Client: The target is an ester cyclase from Dehalobacterium formicoaceticum: MTIEQNKGVIRDLIEENSVDGIDELCALNFVGHLPYFPVPVGKAEFLEFAKMLFTAFPDLNHDIEFQVAENDIVTSCINVSGTHLGEFKVGENEGIPATGNKVEFYDLLIARMENGKAVEIWAQLDALGLLRQLGAPFLK

The starting antibody Fv, numbered sequentially along each chain, is: VH: EVQLQQSGPDLVKPGASVKISCKTSGYTITDYSMHWVKQSHGKSLEWIGGIGKGGRRTSYNQKFKDKATMTVDKSSSTGYMELRSLTSEDSAVYYCTRDGEDKGMKNIFAYWGQGTLVTVSS VL: DIQMTQTTSSLSASLGDRVTITCSASQGNINQLNWYQQKPDGTVKLLIYYVSKLYSGVPSRFSGSGSGTDYSLTISNLEPEDIATYYCQQTFSLPMTFGGGTKLEIK

Folding the sequences together gives this model.
Amino acid sequence: MTIEQNKGVIRDLIEENSVDGIDELCALNFVGHLPYFPVPVGKAEFLEFAKMLFTAFPDLNHDIEFQVAENDIVTSCINVSGTHLGEFKVGENEGIPATGNKVEFYDLLIARMENGKAVEIWAQLDALGLLRQLGAPFLK
Amino acid sequence: EVQLQQSGPDLVKPGASVKISCKTSGYTITDYSMHWVKQSHGKSLEWIGGIGKGGRRTSYNQKFKDKATMTVDKSSSTGYMELRSLTSEDSAVYYCTRDGEDKGMKNIFAYWGQGTLVTVSS
Amino acid sequence: DIQMTQTTSSLSASLGDRVTITCSASQGNINQLNWYQQKPDGTVKLLIYYVSKLYSGVPSRFSGSGSGTDYSLTISNLEPEDIATYYCQQTFSLPMTFGGGTKLEIK
């Protein structure tokens, strides 16, 4: 796969922003380094995290500001926006009920590609900033 | 001005195929998702499927996965939906649609074609 | 699949009336719910998205509300051009599904 083909796959993954897209564009042996998870997770956990985000932010929108790529790595800078209209809950933590607050933040997503699929990703965002925008009662 | 102009009505025989066109203007066809919707006479609207932004990926309602094939031709600014192995149950008006332009309007059909009547008769 | 039910298939009202059209979902907390207007000539327009957001160019007499499984579209002051069939749609889960429609007629 060319660098441009790999960038296209990751652009589709980000912009489609769907369970079907994750299921088809991520490899079976996928490893994810995701926000709010202290250890790497597999594809099933990534799918559940995505479902939680769609519930919490039904209007979730990803604007790719730019992509850079080298060899089998694609990096995307993403402006993420949405409205908190459903429960935001990660794992066994207490959920944050819908607040109606608008959120906006950047996400840096680095993907390792193999045979046209993402085999490993690192997603880095301002996790505390997002929780503050949601009015988390435990955070100041 | 965004416009979706569909091909005219078709009268077709059972077992045949039909290909409906949706010519777009006022935007670049691959900058937004395009969807297709079926409306049988006296019945509700059914989502058939969509082609995502970029024109690379398709998503189909399972009900239509073996019935419909959607494509986009960027050079002619035209989307297509082919219906195969037609039966009387396929007689309907078919619409192409486009997502809205604002952030977060994915799968929110802000623009609709005028509809294409397909009639399947023996 | 999520089923969307509009129990009222036809509704008659007088000009100037407040009209409410309802839509029920087979599962709760659908926050990606849209409303469309289909005129008698087949023209379809988006009115409301995400339950209550008014689409650009839609008259302010239209409003949407709801939560859980129950959603509604309200027309605060019925006008002649509002003769149409109204459909709800959920986009929360694939396949996207529409309600059966409510045909609005003016007496």

Consultant: Every structure and change in binding here is predicted, not measured.

Client: How would you characterise the impact of light F92L on the bound state?

Consultant: It is predicted to be greatly destabilised. Light Phe92 only grazes target Thr55, yet leucine leaves no reliable binding arrangement. That faint contact doesn't explain so large a loss.

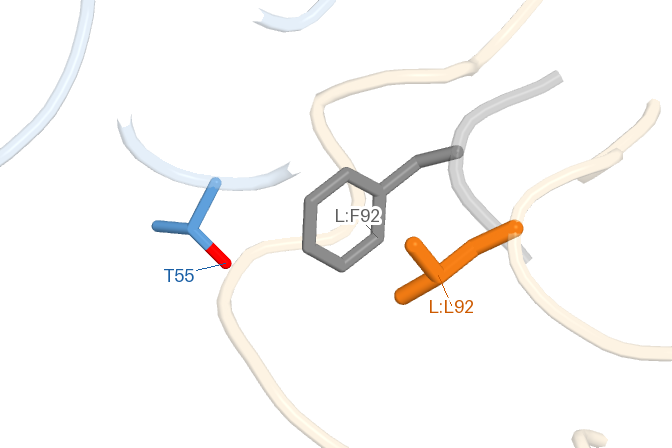
Light F92L beside target Thr55, with the old side chain gray, the new one orange and target residues blue. These views use one predicted model apiece and draw its polar contacts as dashes; some don't hold up in repeat predictions, and the text doesn't count them.

Client: Suppose light Q32R were present. Would this become a poorer binder?

Consultant: Yes, a far poorer one, by prediction. Light Gln32 rests against target Pro58; with arginine, the antibody cannot be placed confidently. A longer, charged side chain may not fit there.

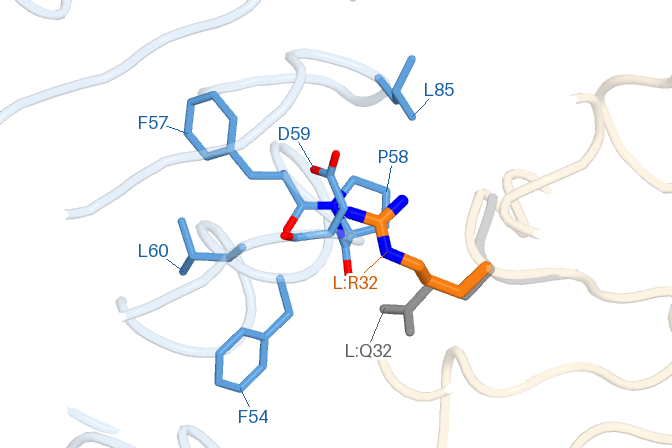
Light Q32R laid onto the earlier pose, with target Phe54, Pro58, Asp59 and Leu85.

Client: Does light K53I do anything to binding at all?

Consultant: Yes, it strengthens predicted binding, and this variant becomes the running best. Light Lys53, in CDR-L2, forms a salt bridge with target Asp59, whereas isoleucine makes no lasting contact. The contacts don't explain the gain, though exposed salt bridges often barely repay the cost of shedding water.

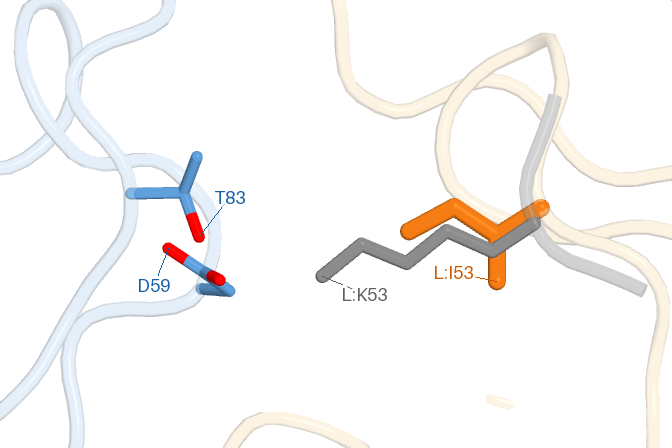
Light K53I near target Asp59 and Thr83.

Client: With light Ile53 in place, does light Q32R cost us anything in binding?

Consultant: Yes, much of the predicted binding is lost. Here the glutamine just brushes target Phe54 and Pro58, and arginine again yields no dependable pose.

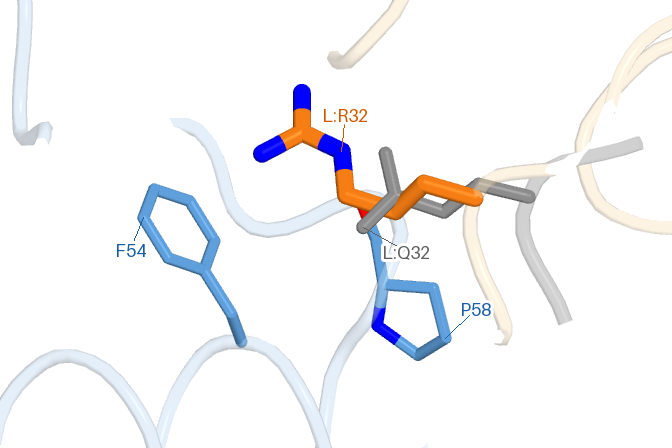
Light Q32R beside target Phe54 and Pro58.

Client: Is light N31I an upgrade over the running best?

Consultant: No, it's a predicted downgrade. Light Asn31, in CDR-L1, hydrogen-bonds to the backbone of target Thr55 and lies against Pro58. Isoleucine touches target Pro58 and Leu85, but its side chain cannot make that bond. A new bond from light Gln32 to target Phe54's backbone apparently doesn't compensate.

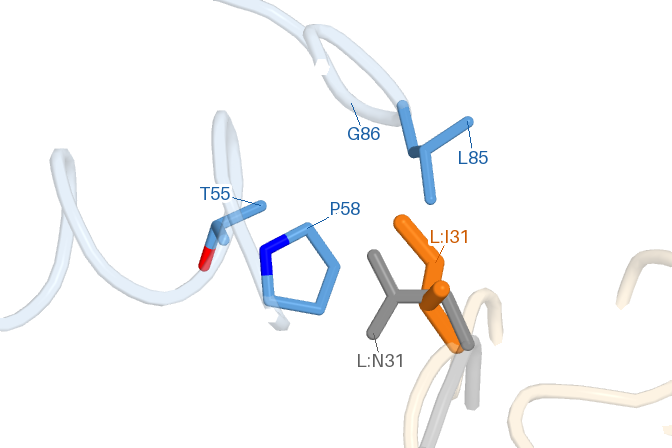
Light N31I among target Thr55, Pro58, Leu85 and Gly86.

Client: How does light L94A affect the bound state?

Consultant: Its computed stability is essentially unaltered, so leucine stays. Light Leu94, in CDR-L3, sits against target Asp20, which alanine hardly reaches. That leucine contact seems to contribute little.

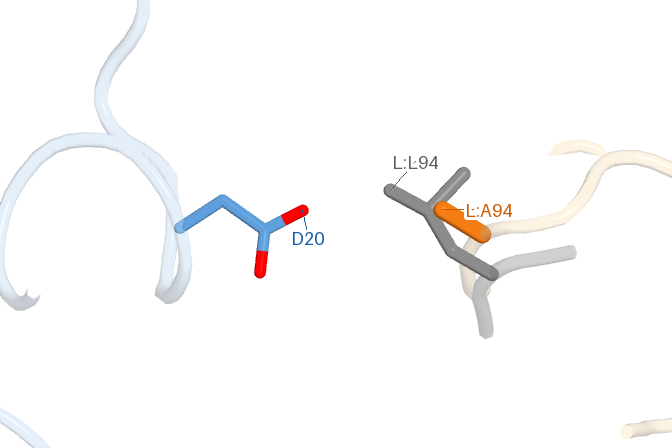
Light L94A beside target Asp20.

Client: Suppose we had light L94F instead. Would the binder be poorer?

Consultant: No, it's predicted to be better, and the mutation joins the running best. Phenylalanine keeps the contact with target Asp20 and adds a backbone hydrogen bond to it. Elsewhere, backbone bonds appear from heavy Gly104 to target Asn61 and from light Asn29 to target Thr55, while heavy Lys106 meets target Asn17. The larger ring may seat the whole interface better than leucine or alanine can.

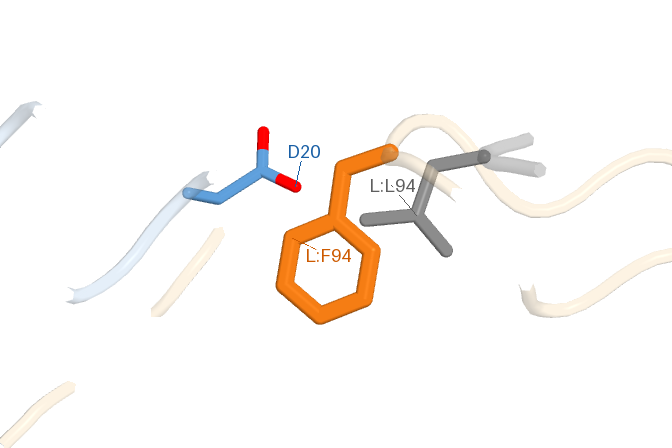
Light L94F beside target Asp20.

Client: Does heavy K53N do anything to binding?

Consultant: Yes, it sharply weakens modelled binding. Heavy Lys53, in CDR-H2, lies against target Glu15, and asparagine gives no trustworthy pose. A short, neutral side chain probably lacks the reach and charge that suit this acidic helix.

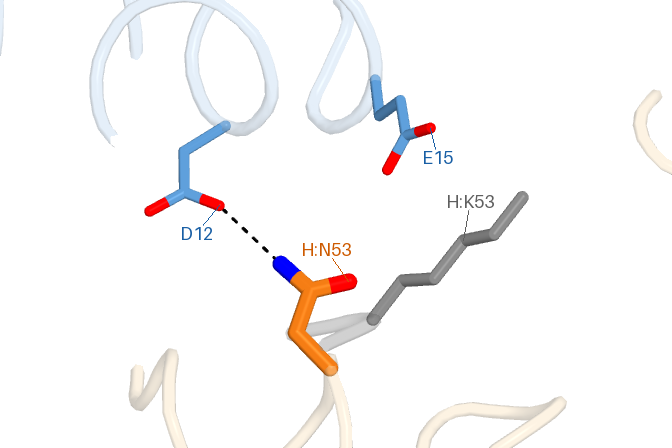
Heavy K53N near target Asp12 and Glu15.

Client: Does light Q32L cost us any binding?

Consultant: Yes, a large loss is expected. Light Gln32 contacts target Pro58, while leucine leaves the antibody's placement uncertain. Since both arginine and leucine fail, the site seems to need glutamine's particular shape and neutral polarity.

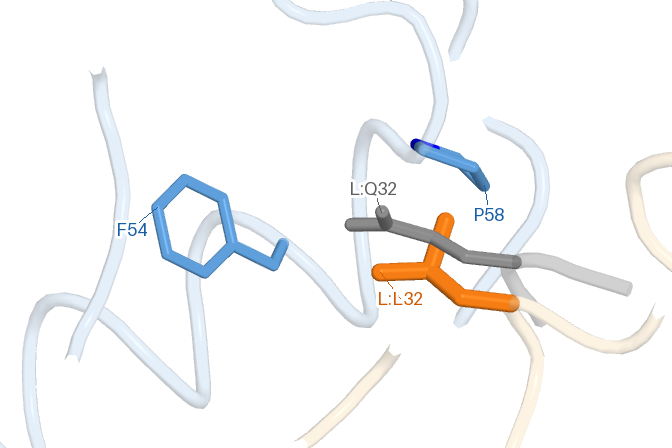
Light Q32L beside target Phe54 and Pro58.

Client: Is heavy R57Y an upgrade on the running best?

Consultant: No, it's a steep predicted downgrade. Heavy Arg57, in CDR-H2, forms salt bridges with target Glu16 and Glu24 and leans on Asp12 and Leu25. Tyrosine keeps the packing, adds target Gly21 and hydrogen-bonds to Glu24, but forfeits the bridges. The backbone bonds of light Asn29 and Phe94 also go. Although heavy Lys106 now pairs with target Glu16, positive charge at heavy position 57 appears to matter more than extra packing.

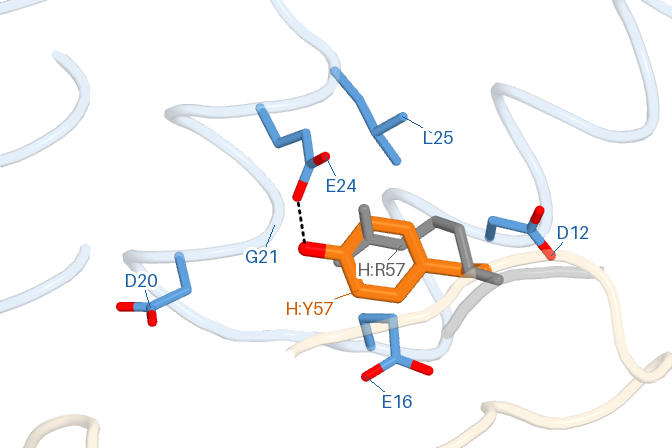
Heavy R57Y among target Asp12, Glu16, Gly21, Glu24 and Leu25.

Client: What is the impact of light Y50A on the bound state?

Consultant: It is greatly stabilised in the prediction, making this variant the running best. Light Tyr50, in CDR-L2, covers target Pro58 and Asp59 and hydrogen-bonds to the proline's backbone. Alanine keeps only the packing against Pro58. However, light Gln32 now bonds to that backbone, and light Ile53 reaches target Asp59 and Leu85, though heavy Lys53 loses its packing against target Glu15. Removing the ring plausibly lets neighbouring residues close in.

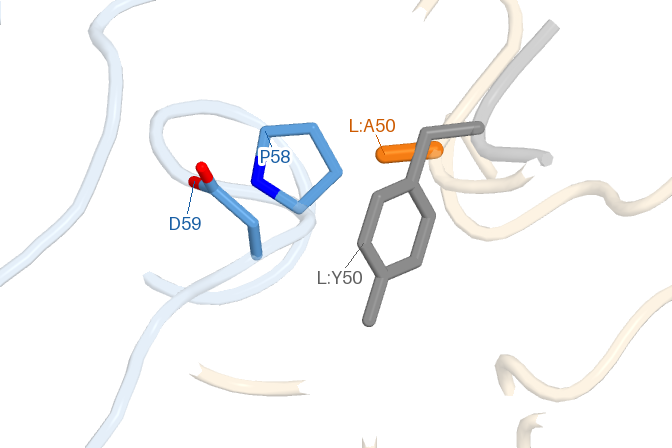
Light Y50A beside target Pro58 and Asp59.

Client: Suppose light N29H were present. Would binding be poorer?

Consultant: No, it's expected to be about as good, and asparagine stays. Both residues make a backbone hydrogen bond to target Thr55, which may explain why the side chain matters little. Heavy Lys53 regains its packing against target Glu15, without evident benefit.

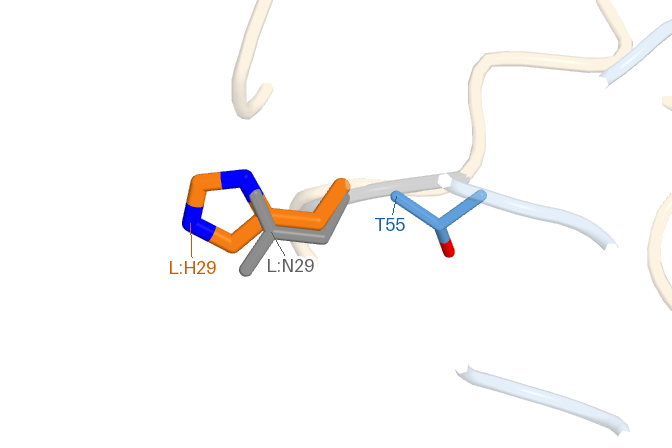
Light N29H beside target Thr55.

Client: Does light A50G change binding at all?

Consultant: Yes, it greatly weakens predicted binding. Without alanine's methyl group, the position scarcely reaches target Pro58. Light Asn31's packing and light Gln32's hydrogen bond to that proline vanish, as does light Asn29's bond to target Thr55. Tyrosine thus seems too bulky here, and glycine too small or flexible.

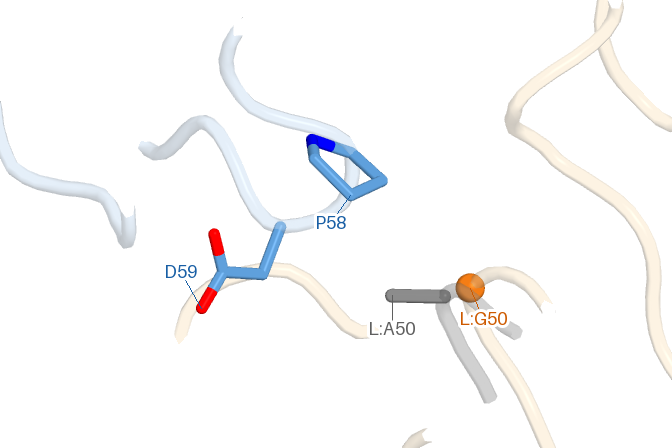
Light A50G beside target Pro58 and Asp59.

Client: Does heavy K103G cost us anything?

Consultant: No cost; computed binding holds, though the mutation isn't carried forward. Heavy Lys103, in CDR-H3, only skims target Asp59 and Asn61, and glycine still skims Asn61, so the side chain looks dispensable. Heavy Lys53 gains packing against target Glu15 and heavy Arg56 bonds to target Gly8's backbone, with no clear net effect.

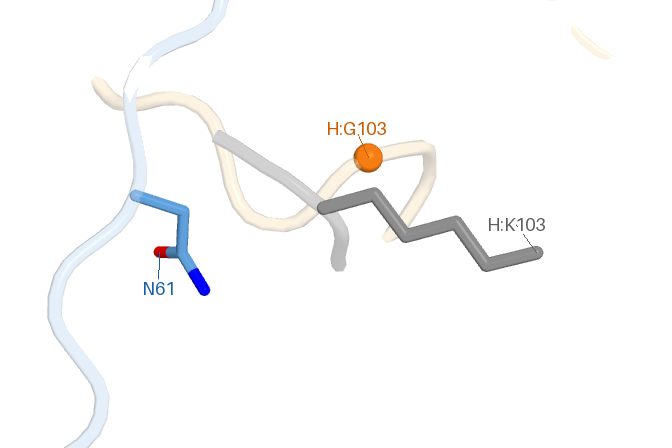
Heavy K103G beside target Asn61.

Client: Is heavy K106Y an upgrade over the running best?

Consultant: No, it's a major predicted downgrade. Heavy Lys106, also in CDR-H3, lies along target Glu15 and Glu16 and hydrogen-bonds to Glu15's backbone. Tyrosine retains only the Glu16 contact, the antibody shifts, and heavy Arg57 comes away from target Asp12. A rigid, uncharged ring probably suits this acidic patch poorly.

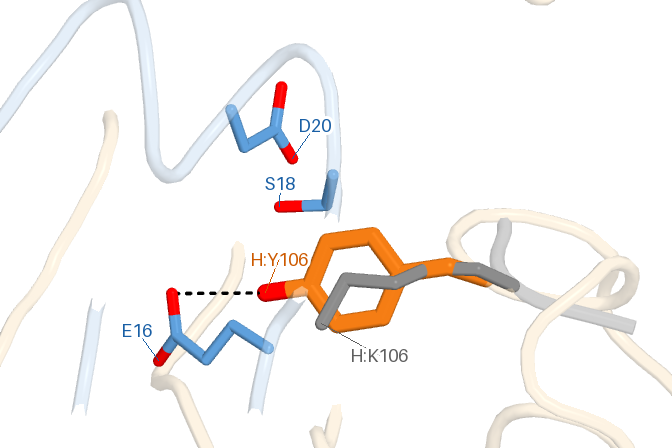
Heavy K106Y, with the old binder laid onto the new pose, near target Glu16, Ser18 and Asp20.

Client: Which design is best overall?

Consultant: The variant combining light K53I, L94F and Y50A has a confidently modelled interface and is predicted to bind far better than the start: VH: EVQLQQSGPDLVKPGASVKISCKTSGYTITDYSMHWVKQSHGKSLEWIGGIGKGGRRTSYNQKFKDKATMTVDKSSSTGYMELRSLTSEDSAVYYCTRDGEDKGMKNIFAYWGQGTLVTVSS VL: DIQMTQTTSSLSASLGDRVTITCSASQGNINQLNWYQQKPDGTVKLLIYAVSILYSGVPSRFSGSGSGTDYSLTISNLEPEDIATYYCQQTFSFPMTFGGGTKLEIK

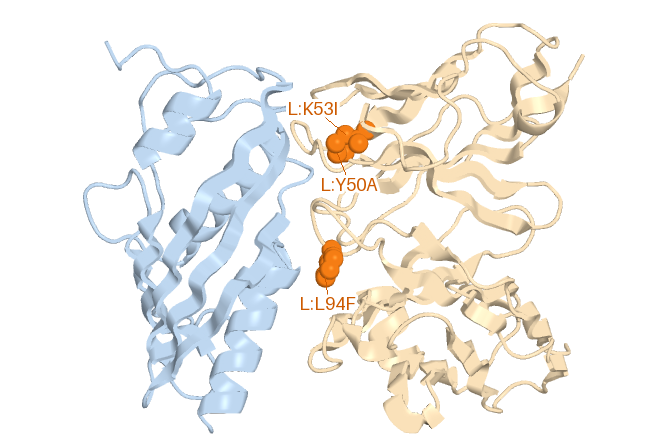
The whole final complex, with the target pale blue, the binder pale orange and side chains that differ from the start as orange spheres.

Client: What does this target want from a binder?

Consultant: The predictions favor long, positive side chains facing target Asp12, Glu15, Glu16 and Glu24. Heavy Lys53, Arg57 and Lys106 supply them, as does heavy Arg56, judging from its contacts alone.

Around target Thr55 and Pro58, they favor the hydrogen-bonding amides of light Asn31 and Gln32, a small alanine at light 50 and isoleucine at light 53. Phenylalanine beats leucine at light 92 and 94, while light 29 and heavy 103 tolerate the mutations tried.

They argue against neutral replacements at the acidic patch, swapping out those amides, and either a bulky ring or glycine at light 50.